# Edits to a minibinder against an F5/8 type C domain-containing protein

The target was an F5/8 type C domain-containing protein from Actinomycetes, or possibly one domain of it.

Target sequence: MRAALWNYVNTPYLFTWDGFQVAEIEPWQEEGETWRRLRVQFPDYVDTHSRVQTFYFGAEDVLLRRQDYDVDIRGGVPRAHYTMDHVSVDGFSFPTRRRVVARNPDDTTEAEPVFVSLDVTSISLS

Starting minibinder: QPPRTVDLEFRLRVFGDEVIEVDDDDDDDDRLRIRAARGEDTEGEGRATLEFPPSPLTSFRAVFDFVLNDR

A model of the two together, with the target as the first chain:
Amino acid sequence: MRAALWNYVNTPYLFTWDGFQVAEIEPWQEEGETWRRLRVQFPDYVDTHSRVQTFYFGAEDVLLRRQDYDVDIRGGVPRAHYTMDHVSVDGFSFPTRRRVVARNPDDTTEAEPVFVSLDVTSISLS
Amino acid sequence: QPPRTVDLEFRLRVFGDEVIEVDDDDDDDDRLRIRAARGEDTEGEGRATLEFPPSPLTSFRAVFDFVLNDR
């Protein structure tokens, strides 16, 4: 969990670090919006859910909407992790609402069950 | 420059067999260990202090543009 929270607050800023490999893939349509997608390969020195993950950004505001990963420690279980309600802290954006649901083979998602609900009630940077 | 930290307070709900463990060390600011049993909801509140290394780029847009133009 610490590695997960650390990944969350450092996403997407950490993509600029040495060893990250990033490519844009086909955009995605959801909720009447176009979301641009980045396929990201994480270097071995970063502990994360899986080596390759996909991150979805709003085409207009470029805020993180969703990240897809397979949970390696559970045999590659496909998850979609939605991010919402971003706030600005010292010029950095952080989502304050996160929901994790099941992901289908075609990248559509299930509204229920929600496996993880995370709500940030206070955030500061020092 | 010294590394920055992000301090969070949060509410967390875990359903099913998802395992969420936040390290429980001796730091008073830190953490809460939460595990969900299969098919059950587990809820809790927690705090975390997380390293936030210096970033030259402060916006999602700047990072997005950088990673696509950097070779």

All structures and changes in binding described here were computed, and none was checked by experiment.

## Trial 1

Arg31Asp with Pro53Trp was predicted to impair binding, and the starting design remained the running best. Binder position 31 made no stable contact with either side chain. The binder's loop residue Pro53 had rested against target Trp17, whereas tryptophan found no lasting partner and the binder shifted. Replacing a compact, rigid proline may have unsettled the loop.

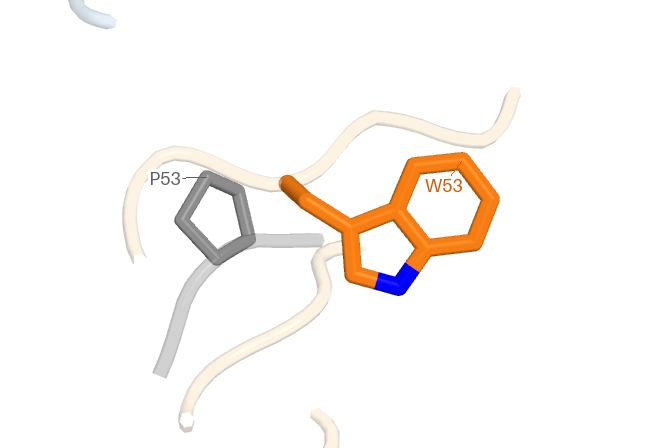
Pro53Trp with the old binder laid onto the new pose, the old side chain gray and the new one orange; target residues, blue in close-ups, are too distant to appear. Throughout, dashed lines are the polar contacts of just the one model drawn; the text counts only contacts that most of the models share.

## Trial 2

Predicted affinity was lower with Glu18Tyr and Glu51Val. Glu18, in the binder's second strand, had formed salt bridges with target Arg74 and Arg79. Neutral tyrosine could not replace them and kept only the packing against target Val116. In the fourth strand, Val51 lost the backbone hydrogen bonds to target Trp6 and Asn10, and the pose moved. Either loss could have contributed.

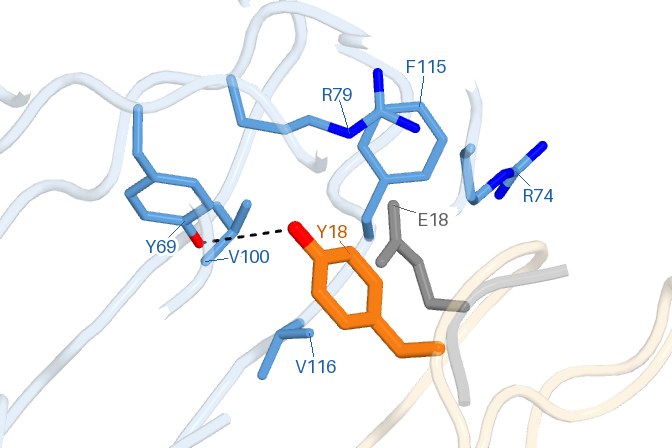
Glu18Tyr, with target residues including Arg74, Arg79, Phe115 and Val116.

## Trial 3

Val14Ala with Glu51Thr underperformed by a wide margin in silico. Val14, in the binder's first strand, had only grazed target Phe115, while the backbone of binder Glu51 had bonded to target Trp6 and Asn10. The variant could not be placed on the target reliably, so its contacts offered no explanation.

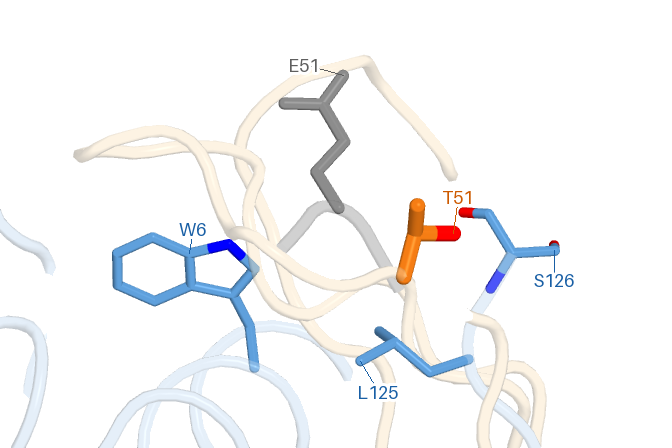
Glu51Thr laid onto the earlier design's pose, with target Trp6, Leu125 and Ser126.

## Trial 4

Glu51Met and Phe60Trp left predicted binding essentially unchanged, and neither was kept. Phe60, in the binder's helix, had occupied a largely hydrophobic site including target Pro12, Tyr13, Phe57 and Leu63. Tryptophan preserved most of this packing, exchanged target Phe57 for Pro95 and added a hydrogen bond to Tyr13. Binder Met51 retained the backbone bond to target Asn10 but not to Trp6. The site appeared to accommodate a larger ring.

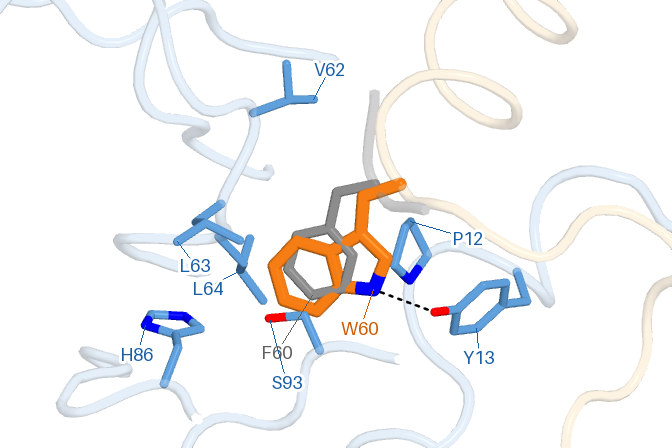
Phe60Trp, with target residues including Pro12, Tyr13, Leu63 and His86.

## Trial 5

Predicted binding was greatly reduced by Thr5Tyr and Glu9Ala. Both positions lay in the binder's first strand, which paired with the target backbone: Thr5 with target Ser126, and Glu9 with target Thr121 and Ser122. No dependable pose emerged for the variant. Alanine favors strands only weakly and may have loosened the pairing, but its effect could not be separated from that of the tyrosine.

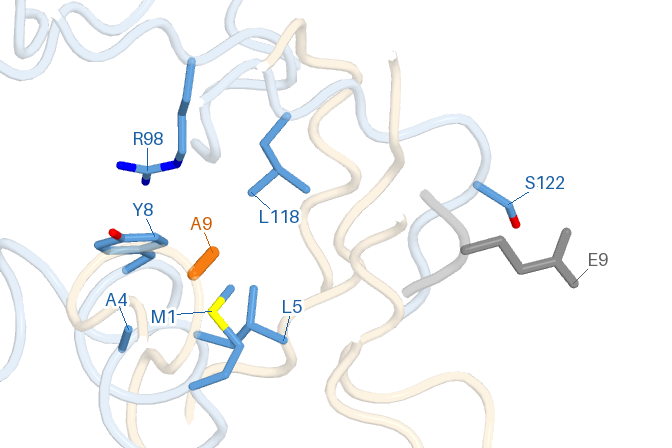
Glu9Ala laid onto the earlier design's pose, with target residues including Leu118 and Ser122.

## Trial 6

Asp7Thr with Phe60Gln was predicted to improve binding, and the variant became the running best. Binder Thr7 kept the backbone pairing with target Ser124, and its branched side chain generally suits a strand better than aspartate does. Binder Gln60 packed less extensively than phenylalanine but still met target Pro12, Tyr13 and Leu63, and it formed hydrogen bonds to the backbone of target Leu64 and Ser93. This hydrophobic site thus also offered polar partners for an amide. The gain could have come from either edit or both.

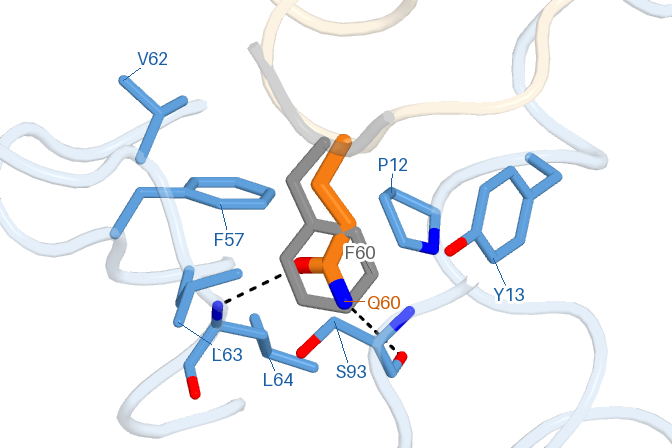
Phe60Gln, with target residues including Pro12, Tyr13, Leu63, Leu64 and Ser93.

## Trial 7

With Val14Trp and Glu51Asp, predicted affinity stayed about the same, and the running best was retained. Despite its size, binder Trp14 only brushed target Phe115 and Val116. Binder Asp51 made the same backbone hydrogen bond to target Asn10 as glutamate had. Neither side chain appeared to contribute much directly.

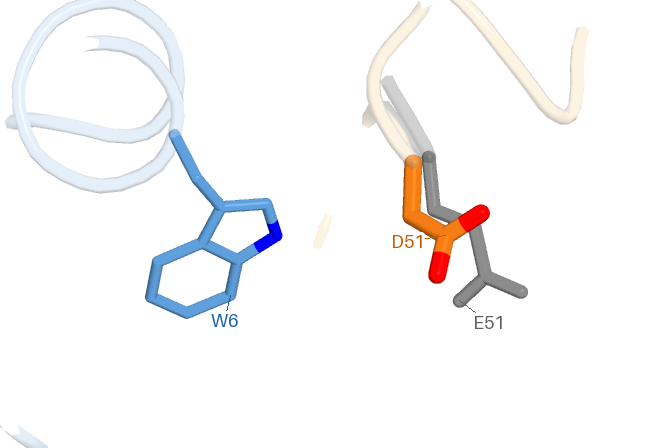
Glu51Asp, with target Trp6.

## Trial 8

Glu9Thr with Val19Thr outperformed the running best in silico and replaced it, carrying Thr7 and Gln60 forward. Binder Glu9 had paired with target Thr121 and Ser122 through its backbone and lain against Ser122. Threonine preserved that pairing and added hydrogen bonds to both residues, as suits a short hydroxyl-bearing side chain facing similar ones. Position 19, in the binder's second strand, had no stable target contact before or after. The new bonds were the more evident explanation, although the edits were not tested separately.

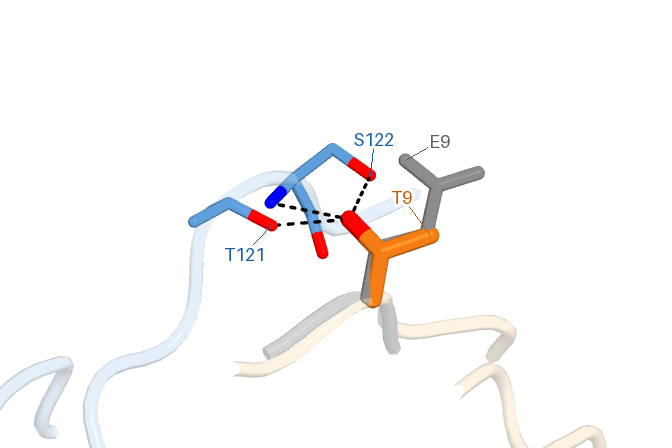
Glu9Thr, with target Thr121 and Ser122.

## Trial 9

Thr5Ile and Val22Leu reduced predicted binding and were discarded. Binder Ile5 maintained the backbone pairing with target Ser126 but lacked the hydroxyl for threonine's additional hydrogen bond. Leu22, in the binder's second strand, contacted target Leu5 as valine had, while neighboring binder Asp23 lost its bond to the backbone of target Trp6. Both changes may have mattered.

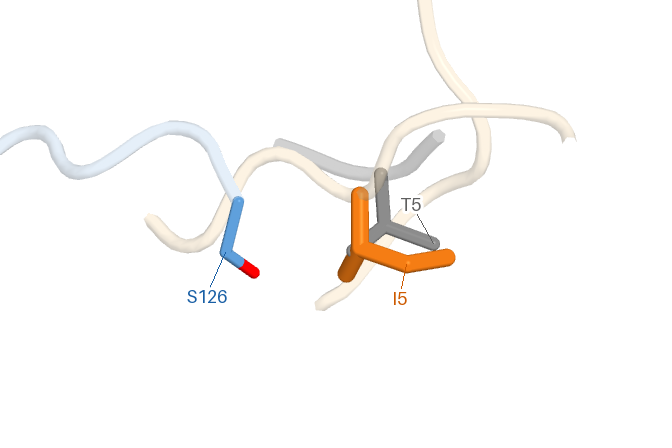
Thr5Ile, with target Ser126.

## Trial 10

Pro54Gly with Phe66Asp was predicted to impair binding severely. The binder's loop residue Pro54 had packed against target Asn10, Tyr13 and Trp17, and glycine retained only a backbone hydrogen bond to Trp17. In the binder's helix, Phe66 had covered target Thr16, which aspartate hardly reached. Both edits removed nonpolar contact surface, and glycine probably also made the loop more flexible.

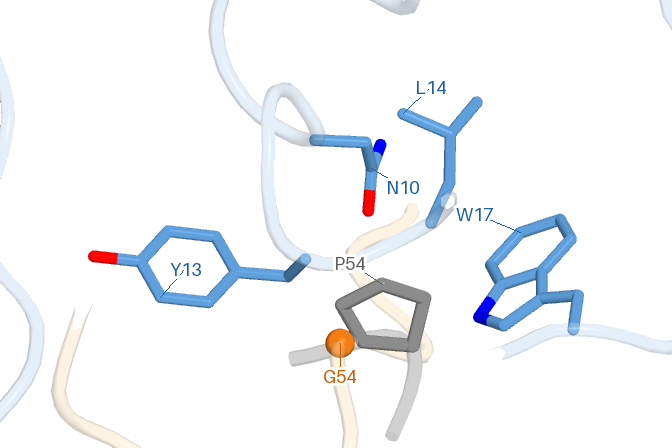
Pro54Gly, with target Asn10, Tyr13, Leu14 and Trp17.

## Trial 11

The variant carrying Thr5Ile and Ile20Val had lower predicted affinity. Binder Ile5 again lacked the side-chain hydrogen bond to target Ser126. In the binder's second strand, the shorter Val20 touched target Val116 instead of Ala4, and binder Asp17 and Asp23 lost hydrogen bonds to the target. The result was consistent with a useful hydroxyl at position 5, though the second strand had changed too.

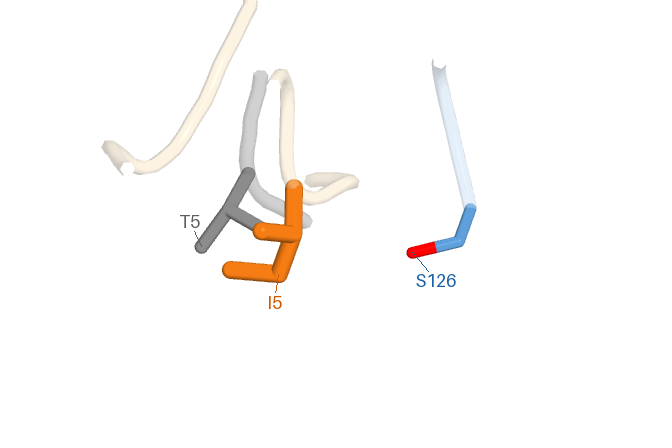
Thr5Ile, with target Ser126.

## Trial 12

Gln1Leu with Val22Leu underperformed in silico. The binder's first residue had no lasting target contact in either form. Binder Leu22 still met target Leu5, but the flanking Glu21 and Asp23 lost hydrogen bonds to the backbone of target Ala4 and Trp6, respectively. The longer side chain may have disturbed the strand's fit, since the Asp23 bond had also disappeared in trial 9.

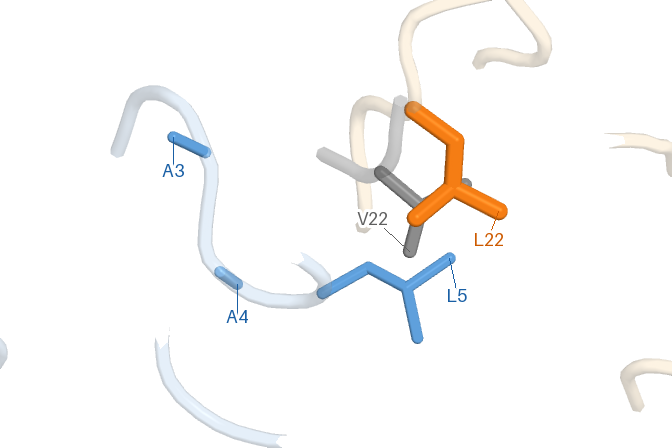
Val22Leu, with target Ala3, Ala4 and Leu5.

## Trial 13

Predicted binding fell sharply with Val22Met and Phe66Tyr. Binder Met22 gave up valine's packing against target Leu5 and only skimmed target Met1, while binder Ile20 lost contact with target Ala4. Binder Tyr66 lay against target Thr16 much as phenylalanine had. The contacts pointed more toward position 22, where a longer side chain again seemed to fit poorly, but a cost from the tyrosine was not excluded.

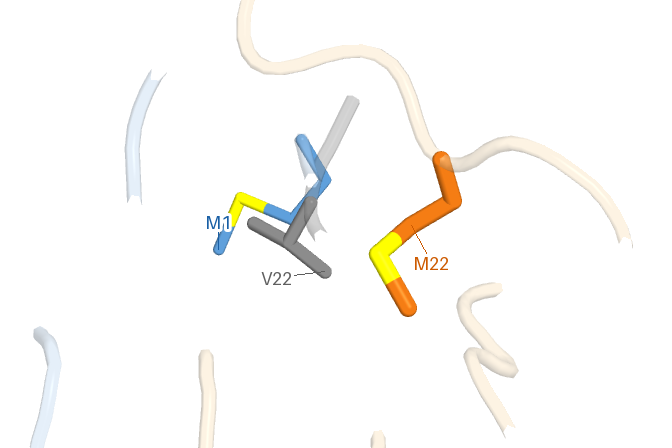
Val22Met with the old binder laid onto the new pose, beside target Met1.

## Trial 14

Ser59Leu and Gln60Met gave much lower predicted affinity. Binder position 59, just before the helix, made only marginal contact with target Tyr13 either way. Binder Met60 lost glutamine's hydrogen bonds to the backbone of target Leu64 and Ser93 and sat only loosely against Pro12, Tyr13 and Val62. Methionine apparently supplied neither the amide's polar anchoring nor the broad packing of the earlier aromatic rings.

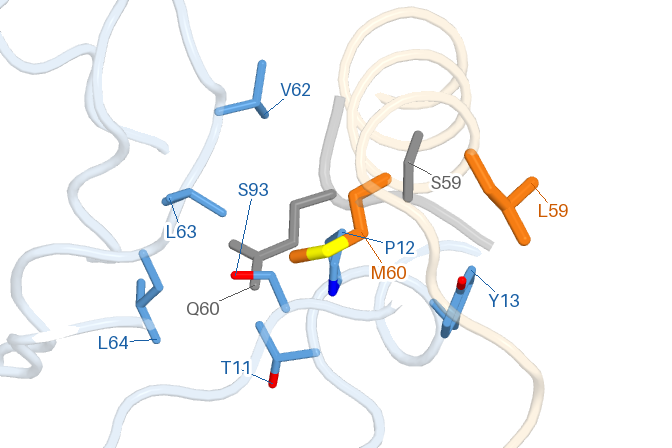
Gln60Met and Ser59Leu, with target residues including Pro12, Tyr13, Leu64 and Ser93.

## Trial 15

Thr5Ile with Glu51Thr was predicted to impair binding. The side-chain bond from binder position 5 to target Ser126 was lost once more. Binder position 51 remained peripheral, with threonine just reaching target Asn10, and the adjacent binder Leu50 lost its packing against target Leu5. Isoleucine at position 5 had now underperformed in silico alongside three different edits, which suggested a cost of its own.

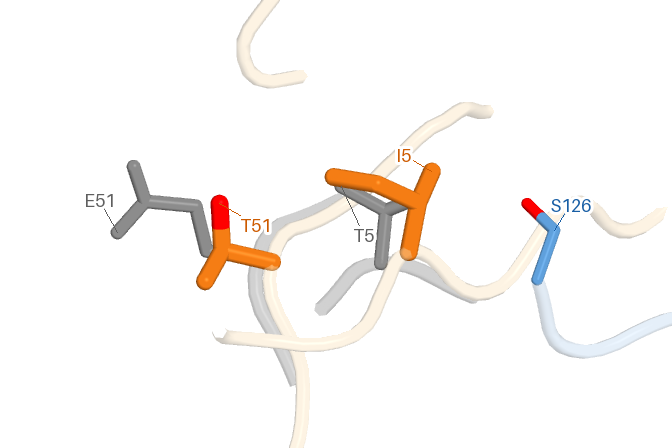
Thr5Ile and Glu51Thr, with target Ser126.

## Trial 16

Predicted binding was reduced with Ile20Val and Glu51Thr. Binder Val20 again traded target Ala4 for Val116. Binder Thr51 gained hydrogen bonds to target Trp6 and Asn10, which glutamate had only lightly touched. Elsewhere, however, binder Glu18 lost its salt bridge with target Arg74, and binder Thr5 its side-chain bond to target Ser126. The local gain apparently did not offset these losses.

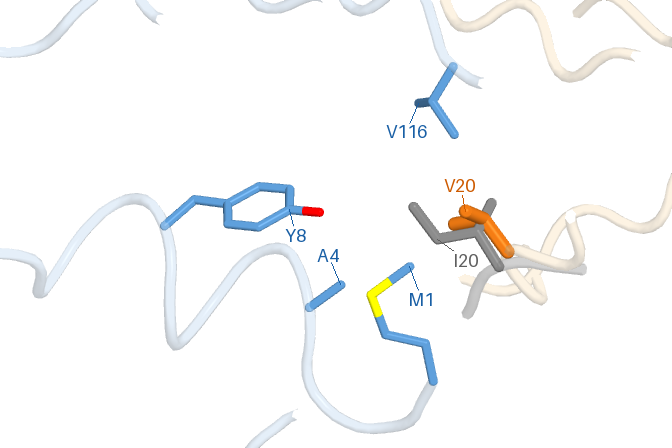
Ile20Val, with target Met1, Ala4, Tyr8 and Val116.

## Trial 17

Thr9Lys with Thr58Met markedly underperformed the running best in silico. Binder Lys9 kept the backbone pairing with target Thr121 and Ser122 but lost threonine's side-chain hydrogen bonds, leaving contacts like those of the original glutamate. The binder's loop residue Met58 still packed against target Phe92 and also reached Gly91. The result fitted a preference for threonine at position 9, although the methionine may have contributed.

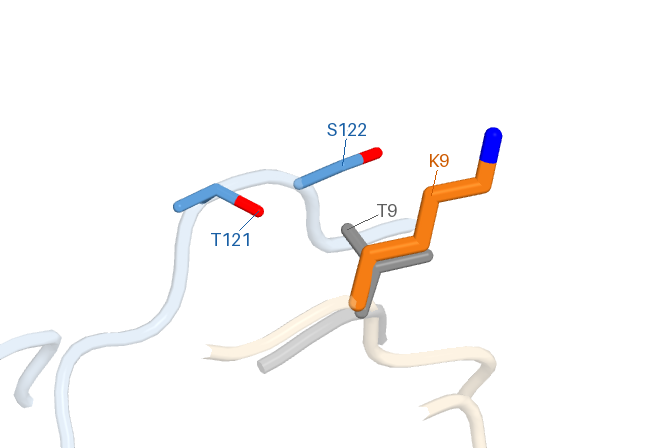
Thr9Lys, with target Thr121 and Ser122.

## Trial 18

Phe15Glu and Phe52Tyr were predicted to impair binding strongly. Glu15, in the binder's first strand, kept the backbone pairing with target Phe115 and packed against it, but lost the contact with target Pro113. The binder's loop residue Phe52 had sat among target Val9, Tyr13, Phe92, Phe94 and Leu125. Tyrosine lost Val9 and Leu125, and the binder shifted. Both edits brought polar groups to nonpolar surfaces, a plausible reason for the decline.

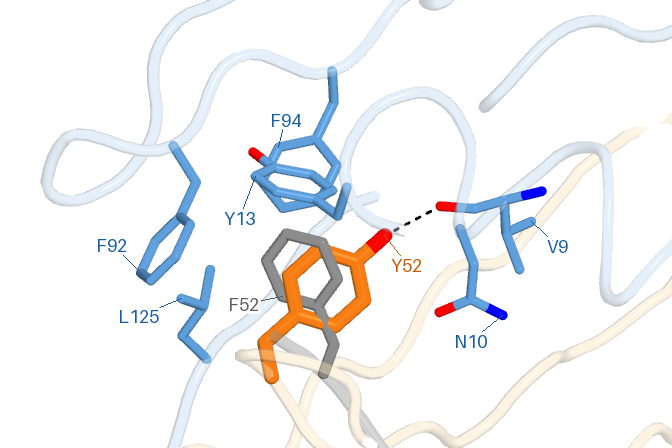
Phe52Tyr, with target Val9, Asn10, Tyr13, Phe92, Phe94 and Leu125.

## The final design

The best design overall came from trial 8 and combined Asp7Thr, Glu9Thr, Val19Thr and Phe60Gln. Its predicted affinity was far higher than that of the starting design, and its interface was modelled with confidence.

Final sequence: QPPRTVTLTFRLRVFGDETIEVDDDDDDDDRLRIRAARGEDTEGEGRATLEFPPSPLTSQRAVFDFVLNDR

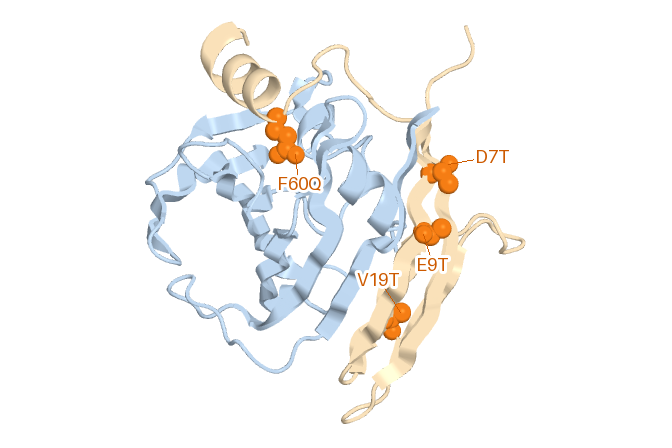
The final complex, with the target pale blue, the binder pale orange and the side chains that differ from the start as orange spheres.

## What the predictions favored for this target

The modelled interface rested on backbone pairing between binder residues 5 to 15 and target residues 115 to 126. The predictions favored threonine at binder positions 5, 7 and 9, where it suited the strand and, at 5 and 9, added hydrogen bonds to the target's serine and threonine residues. Along the second strand, they favored an acidic residue at 18 facing target Arg74 and Arg79, isoleucine at 20 against target Ala4, and a compact valine at 22 against target Leu5.

In the loop and helix, the favored binder residues were Phe52 in the target's hydrophobic cluster around Phe92 and Phe94, prolines at 53 and 54, and Phe66 over target Thr16. Glutamine at binder position 60 combined packing with bonds to the backbone of target Leu64 and Ser93. Binder Val63, Phe64, Val67 and Leu68 supplied further nonpolar contacts but were never varied.

The predictions argued against removing the hydroxyls at binder positions 5 and 9 or the charge at 18, shortening 20, lengthening 22, replacing the loop prolines, adding polarity at 15, 52 or 66, and using methionine at 60. Because every trial paired two edits, these single-position preferences remain inferences.